Biochemist: A tyrosine near the end of a helix, just after a lysine, stands out at this site. The target is a DUF4258 domain-containing protein from Pseudomonadota, and the binder is a nanobody, numbered sequentially.

Target: MKPSATYTMHATQRMHERGITQAHTQIVLKYGEINCDSYVLNQKNTQKTIHDLQKNCRKATPSQQASLQHDLKILKQILDKGGVVVVEYNNAVLTCYNFNSHKRRKNYHR

Starting nanobody: DVQLQESGGGLVQAGGSLRLSCAASGSDYSFDGSGWWRQAPGKEREFVARIIVFGNTYLADSVKGRFTISIDSAENTLALQMNRLKPEDTAVYYCFARYYAAYWGQGTQVTVSS

In silico complex, binder last:
């Protein structure tokens, strides 16, 4: 079993409250835009990531394709949630939250 | 069990260029989601660049237009091309991989003299 990030008690509480799984947080950490200690997948960059991974899947080995399909499944869940933000420092997830859908709607109208 | 090794650092005059490379151990390693961070003396580590997949990259504002991140598929290495270097770019540069957790290389020193 490969090592994974640790989760603080605060982060675990927030994940439970907000319907965010460890799989969600790992995908955000893998593909998110970094702003200081925050990793961000909003609707726009999640859609772009899904599109780009689908385009790259055709050249992957069977092992790589299985990993990509897992990531795509979780990315689609993140997209359905409207995005996810994860705060991580020194391999510890400190907190996470759903991306603000009210702020996202305002960004759409810009 | 991912081991990362950086290379390509050194001393360069302002305005010059350097190319950093990062190699990973392991036969199935993918650099998707990997990138570079840097740390100057007395400062916190700061994000530099990240590649999600070919053609999808994130760059810190301070390096946009000057740095390019890429994966060399033939060599299976992660590269950071650094152009128009400034003294402010002086730091230890770390390759990182996101493979369940963040894995860091040992770092390579980049020094930009005025």
């Amino acid at each position: 079993m490969k090592p994974s990030a640790t989760y603080t008690m605060h982060a675990t509480q927030r994940m439970h409250e907000r319907g965010i799984t460890q799989a969600h947080t790992q995908i955000v950490l893998k593909y998110g835009e970094i702003n200081c200690d925050s990793y961000v997948l909003n609707q726009k960059n999640t859609q772009k990531t899904i599109h780009d991974l689908q385009k790259n899947c055709r050249k992957a080995t069977p092992s790589q394709q299985a990993s990509l399909q897992h990531d795509l499944k979780i990315l689609k869940q993140i997209l359905d949630k409207g995005g996810v933000v994860v705060v991580e420092y020194n391999n510890a997830v400190l907190t996470c939250y759903n991306f603000n859908s009210h702020k996202r709607r305002k960004n759409y109208h810009r | 069990d991912v081991q990362l090794q950086e290379s390509g650092g050194g001393l360069v005059q302002a305005g010059g260029s350097l190319r950093l490379s990062c190699a990973a151990s392991g036969s199935d390693y993918s650099f998707d989601g990997s990138g570079w961070w840097r740390q100057a003396p007395g400062k916190e580590r700061e994000f530099v660049a990240r590649i999600i997949v070919f053609g999808n990259t994130y760059l810190a504002d301070s390096v946009k237009g000057r740095f390019t991140i890429s994966i060399d598929s033939a060599e299976n290495t992660l590269a950071l091309q650094m152009n128009r270097l400034k003294p402010e770019d002086t730091a230890v540069y770390y390759c990182f991989a996101r493979y369940y957790a963040a894995y860091w290389g040992q770092g390579t020193q980049v020094t930009v003299s005025s």

How do they meet?

Structural biologist: Every verdict on binding comes from a computed assessment of the interface, and the structures too are modelled, not measured. That tyrosine, target Tyr31, lies against Ile52 in the nanobody's CDR2. Framework Trp37 and Phe47 cover target Ile34, while CDR3 reaches target Glu88 and the N-terminal loop. Each mutant is built on, and compared with, the best design so far, the incumbent.

Biochemist: What does Tyr103Arg do in CDR3?

Structural biologist: It is predicted to diminish binding. The tyrosine only grazes target Pro3, and arginine finds no lasting partner. The nanobody shifts, gaining contacts elsewhere but losing those to target Leu53 and Asn91, so the tyrosine may help position it.

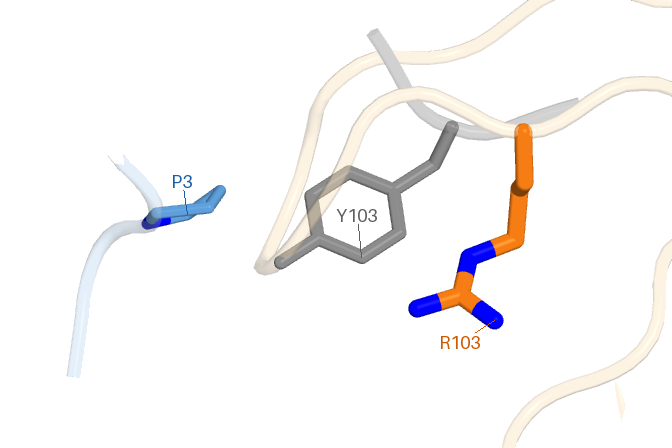
Tyr103Arg near target Pro3, with the old side chain gray, the new one orange and target residues blue. The close-ups each come from a single predicted structure, whose polar contacts are dashed; only those that persist from model to model count as bonds in the text.

Biochemist: And Asp32Glu+Ala101Asp, in CDR1 and CDR3?

Structural biologist: The pair is predicted to diminish binding. Glu32 loses the aspartate's faint touch on target Lys30. Asp101 meets target Ser4 and hydrogen bonds to the Ala5 backbone, improving on alanine's marginal contacts, so the contacts don't readily explain the decline.

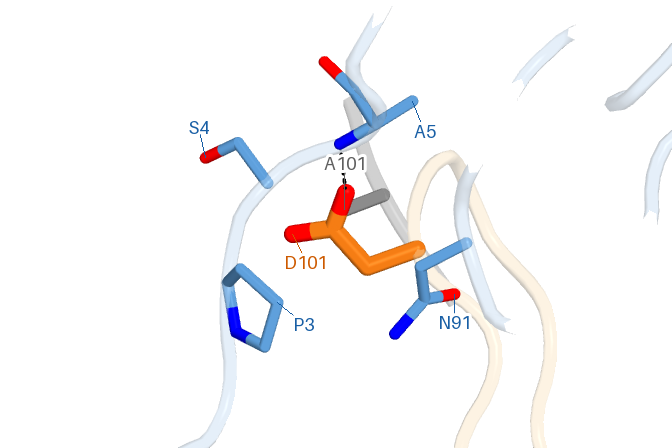
Ala101Asp with target Pro3, Ser4, Ala5 and Asn91.

Biochemist: How about Tyr58Pro+Ala101Tyr+Ala102Gln?

Structural biologist: Diminished binding is the prediction. Tyr101 lies against target Pro3 and Ser4 and hydrogen bonds to Asn91, and Gln102 preserves a backbone bond to Asn91. In CDR2, however, proline gives up Tyr58's contact with target Gly32 and Glu33, which may outweigh the gains.

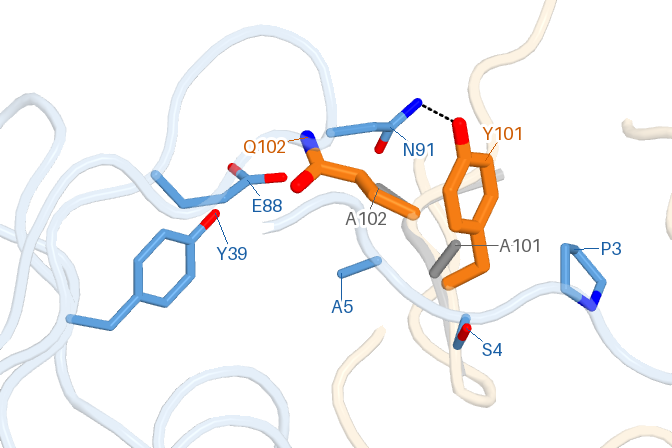
Ala101Tyr+Ala102Gln with target Pro3, Ser4 and Asn91.

Biochemist: What happens with Tyr100Gly?

Structural biologist: This change is predicted to boost binding, making it the incumbent. The tyrosine rested against target Lys2, whereas glycine just skims the N-terminal loop and Gln26. Nanobody Tyr99 now reaches target Pro3, and Phe54 reaches target Leu53. Removing the ring probably lets the loops settle better.

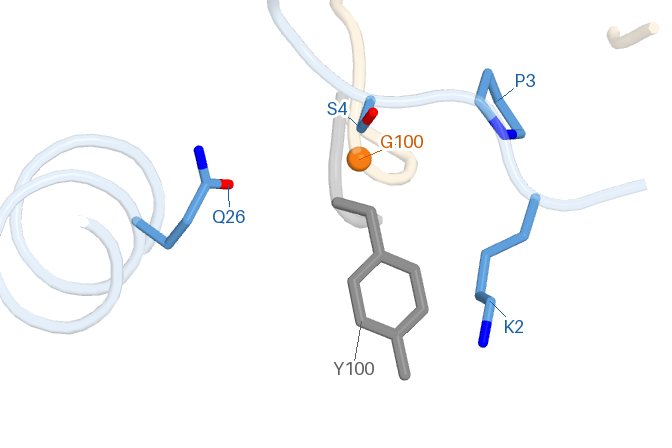
Tyr100Gly with target Lys2, Pro3, Ser4 and Gln26.

Biochemist: With Gly100 in place, what about Val53Pro+Asn56Arg+Ala101Arg?

Structural biologist: Together they are predicted to boost binding, and all are kept. Pro53 touches target Tyr31 as valine did. Arg56 turns a hydrogen bond with target Asp52 into a salt bridge and also bonds to the Lys48 backbone. Arg101 fits against target Pro3, Ser4 and Asn91, which alanine only brushed. Longer reach and charge pairing are plausible causes, but the credit is shared.

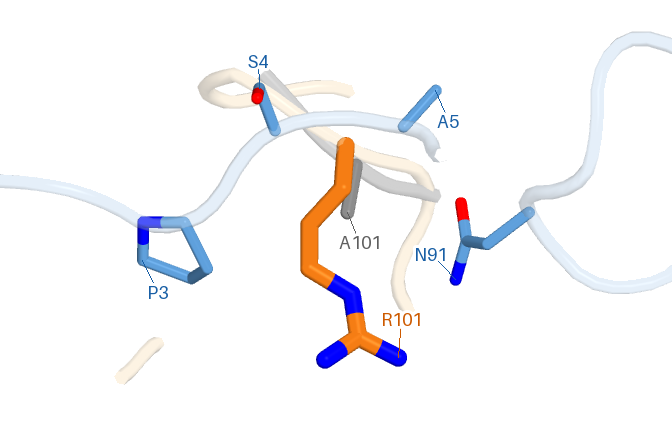
Ala101Arg with target Pro3, Ser4, Ala5 and Asn91.

Biochemist: And Ile52Lys alone?

Structural biologist: It is predicted to diminish binding sharply. Isoleucine sits snugly against target Tyr31, while lysine hardly reaches Tyr31 or Gly32. Nanobody Tyr58 also loses its hydrogen bond to the Tyr31 backbone and its contact with Gly32. Perhaps a positive charge is poorly accommodated so close to nanobody Arg50.

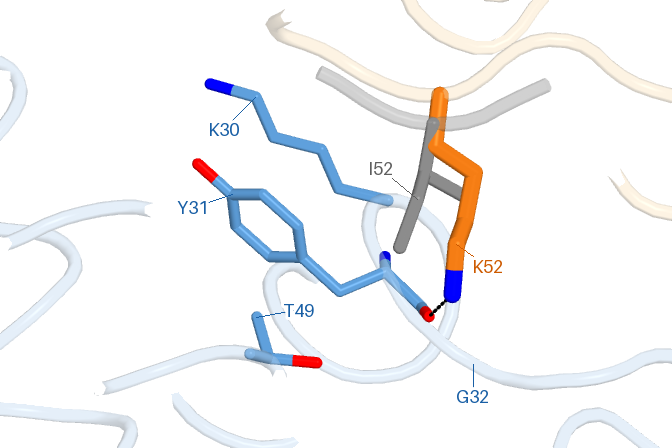
Ile52Lys with target Lys30, Tyr31 and Gly32.

Biochemist: What comes of Tyr58Trp+Arg101Pro?

Structural biologist: This mutant is expected to diminish binding. Tryptophan touches target Glu33 and Asn45 but lacks tyrosine's hydrogen bond to the Tyr31 backbone. Proline keeps target Pro3 and Asn91 and drops Ser4. Either loss could be responsible, and a new contact between nanobody Phe96 and target Ile34 doesn't compensate.

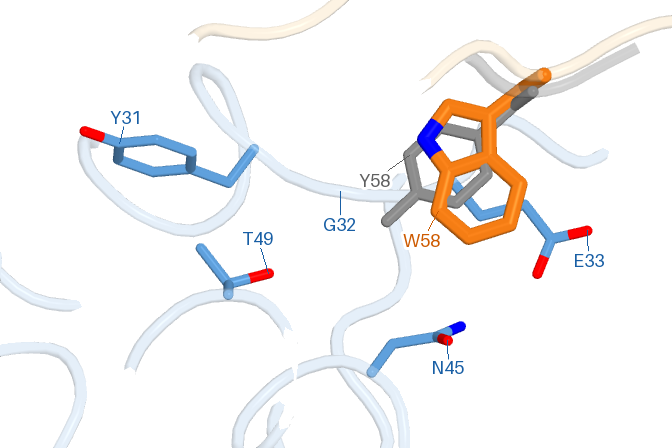
Tyr58Trp with target Tyr31, Gly32, Glu33 and Asn45.

Biochemist: How does Ser30Asn+Tyr58Gln fare?

Structural biologist: A boost in binding is predicted, and this becomes the incumbent. Gln58 also gives up the Tyr31 bond, but it lies along target Glu33 and Ile34 and hydrogen bonds to the Ile34 backbone. A flexible amide suits an available strand edge. Nanobody position 30 makes no stable contact before or after, so glutamine is the likelier cause, though it isn't isolated.

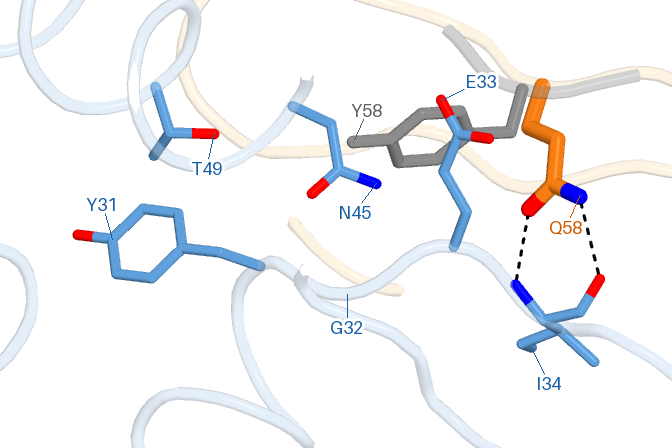
Tyr58Gln with target Tyr31, Glu33 and Ile34.

Biochemist: Back in CDR3, what about Tyr99Arg?

Structural biologist: Predicted binding is essentially unchanged, and the incumbent stays. The ring lay against target Lys2, and arginine has no persistent contact, suggesting that this interaction contributes little.

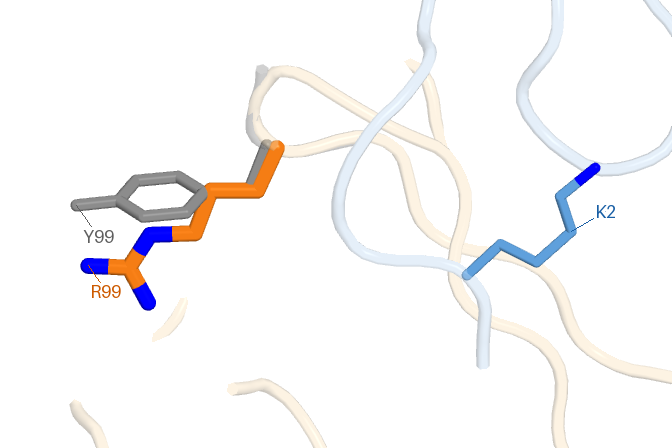
Tyr99Arg near target Lys2.

Biochemist: And Arg56Asn+Arg98Thr+Arg101Glu?

Structural biologist: These are predicted to diminish binding greatly. Nanobody Asn56 retains a hydrogen bond to target Asp52, but no salt bridge. Arg98 touched target Leu29, hydrogen bonded to Tyr39 and paired with Glu88, and threonine does none of that. Glu101 loses target Pro3 and Asn91. Giving up the charge pairs is probably costly, though the blame can't be divided.

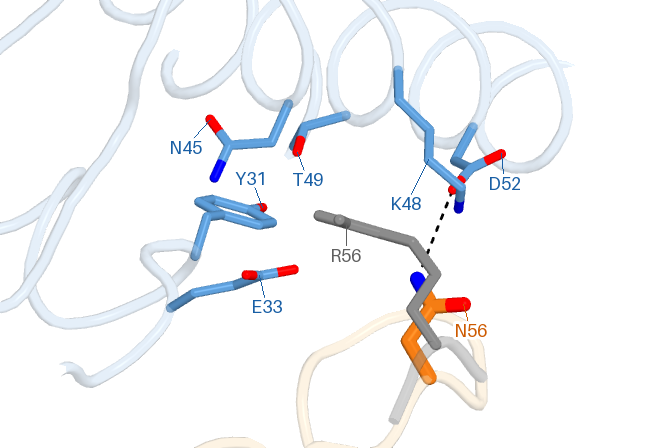
Arg56Asn with target Lys48, Thr49 and Asp52.

Biochemist: What does Gly33Ser do in CDR1?

Structural biologist: It leaves predicted binding about level and isn't kept. Serine hydrogen bonds to the backbone of target Lys30, where glycine had no regular contact, and nanobody Arg101 gains a backbone bond with target Pro3. Arg98 meanwhile loses its packing against target Tyr39, so the effects may cancel.

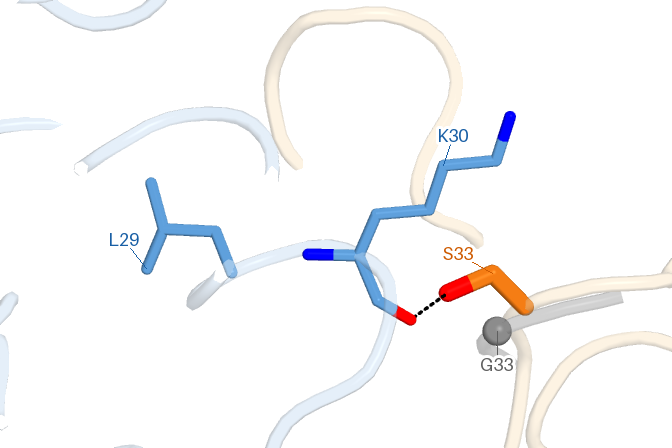
Gly33Ser with target Leu29 and Lys30.

Biochemist: What about Pro53Phe+Phe54Ser+Arg98Trp+Gly100Trp?

Structural biologist: The prediction is greatly diminished binding. Phe53 keeps target Tyr31 but loses Lys30. Ser54 abandons the patch of target Tyr31, Leu53, Asn56 and Leu68 that phenylalanine covered. Trp98 touches target Leu29 and Lys30 without arginine's bonds to Tyr39 and Glu88. Trp100 meets target Lys2, restoring bulk where glycine was favored. Several of these could contribute.

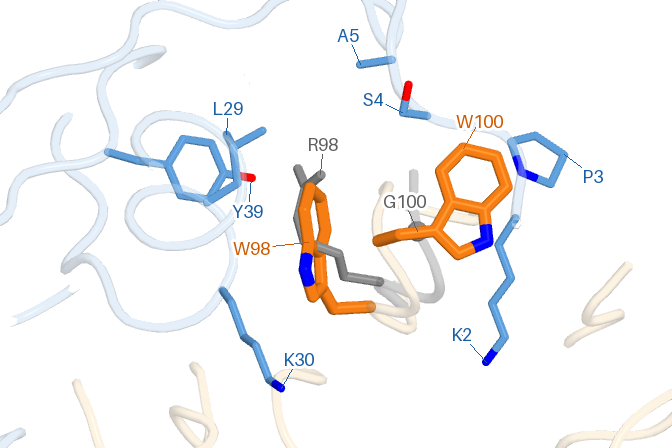
Arg98Trp+Gly100Trp with target Lys2, Leu29, Lys30 and Tyr39.

Biochemist: And Gly33Ile+Ile52Phe+Arg98Thr?

Structural biologist: This set is also predicted to diminish binding steeply. Ile33, like glycine, has no settled partner, while Phe52 extends isoleucine's contact from target Tyr31 to Gly32 and Glu33. Thr98 again forfeits the bonds to target Tyr39 and Glu88. Every mutant lacking Arg98 falls badly, which implicates it, although it never changes alone.

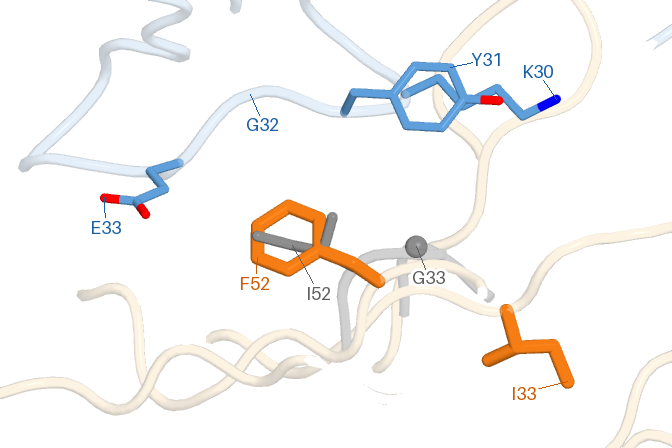
Ile52Phe+Gly33Ile with target Lys30, Tyr31, Gly32 and Glu33.

Biochemist: How does Arg50Asn+Tyr99Leu+Tyr103Lys compare?

Structural biologist: It is predicted to diminish binding. Arg50 hydrogen bonds to the backbone of target Leu29, Lys30 and Gly32 at the helix end and touches Ile34 and Tyr39; asparagine keeps only Ile34. Leu99 and Lys103 lose their light hold on target Lys2 and Pro3. Nothing replaces those bonds, and losing Tyr103 was unfavorable before, so both may matter.

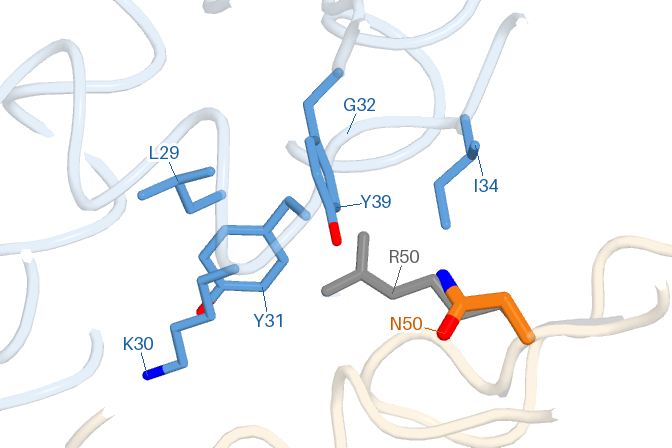
Arg50Asn with target Leu29, Lys30, Gly32, Ile34 and Tyr39.

Biochemist: What of Ser34Met+Arg50Leu+Ile52Lys+Ala102Pro?

Structural biologist: This combination is predicted to boost binding and takes over as incumbent. Leu50 also keeps only target Ile34, a good hydrophobic match. Lys52 now rests against target Tyr31 and hydrogen bonds to the Gly32 backbone. Pro102 trades a backbone bond to target Asn91 for packing against Glu88 and Asn91. Met34, like serine, has no stable contact, while nanobody Asp32 gains salt bridges to target Lys2 and Lys30. Lysine alone fared poorly, so removing Arg50 may free it to take over at the helix end, though that pairing isn't isolated.

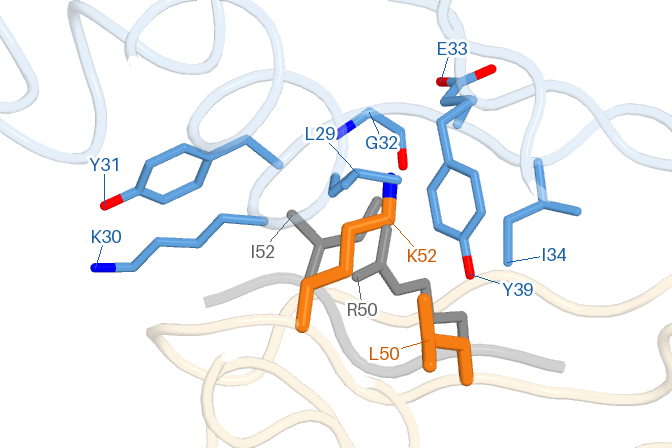
Arg50Leu+Ile52Lys with target Tyr31, Gly32 and Ile34.

Biochemist: And Asp32Glu+Phe54Tyr+Arg56Gln+Tyr99Trp?

Structural biologist: Predicted binding holds roughly steady, so the incumbent remains. Glu32 keeps the salt bridge to target Lys2 but not to Lys30. Tyr54 covers the same leucine patch and adds target Tyr31, whose backbone now bonds to nanobody Lys52. Gln56 loses the salt bridge to target Asp52, and Trp99 keeps target Lys2 but not Pro3. The gains may offset the losses.

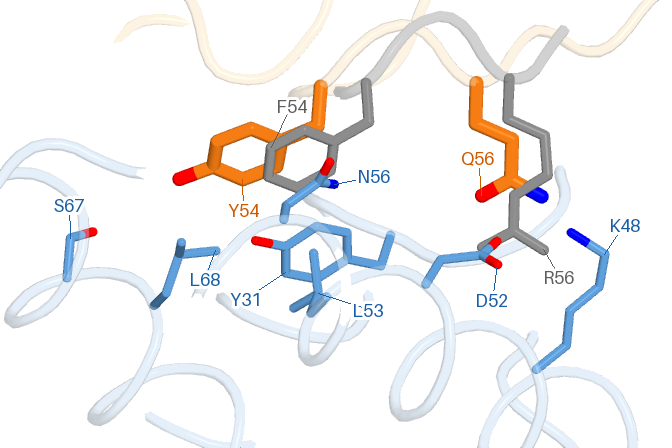
Phe54Tyr+Arg56Gln with target Tyr31, Asp52, Leu53 and Leu68.

Biochemist: Which design is best overall?

Structural biologist: That incumbent, predicted to bind far better than the start, with a confidently modelled interface. It carries Ser30Asn+Ser34Met+Arg50Leu+Ile52Lys+Val53Pro+Asn56Arg+Tyr58Gln+Tyr100Gly+Ala101Arg+Ala102Pro.

Final nanobody: DVQLQESGGGLVQAGGSLRLSCAASGSDYNFDGMGWWRQAPGKEREFVALIKPFGRTQLADSVKGRFTISIDSAENTLALQMNRLKPEDTAVYYCFARYGRPYWGQGTQVTVSS

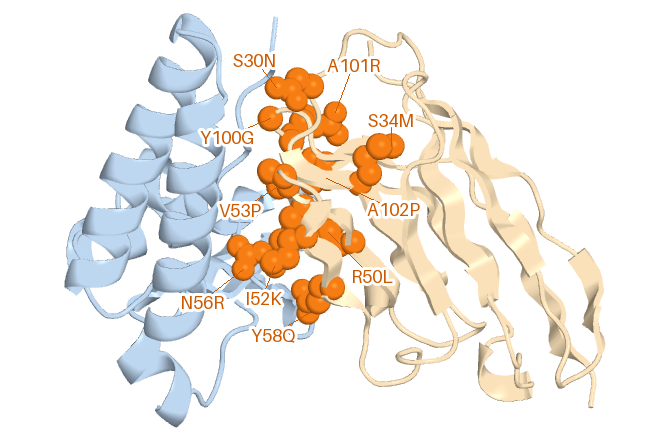
The final complex, with the target pale blue, the nanobody pale orange and side chains that differ from the start as orange spheres.

Biochemist: So what does this target want from a binder?

Structural biologist: The predictions favor arginine at nanobody position 98, bonding to target Tyr39 and Glu88, and an aromatic ring at 54 over target Leu53 and Leu68. Target Ile34 suits a hydrophobic cover of nanobody Trp37, Phe47 and Leu50, with Gln58 bonding to its backbone. Around target Tyr31 they favor Pro53 and a positively charged backbone donor, either Arg50 or Lys52 accompanied by Leu50. Nanobody Asp32 and Arg56 complement target Lys30 and Asp52, though those salt bridges seem negotiable. In CDR3, the best design has tiny Gly100 beside the target's N-terminal loop, followed by Arg101, Pro102 and the original Tyr103.

The predictions argue against replacing nanobody Arg98, putting Lys52 beside Arg50, restoring bulk at 100 or introducing a positive charge at 103. Mutants with an acid at 101, or proline or tryptophan at 58, also fare worse, though always alongside other changes.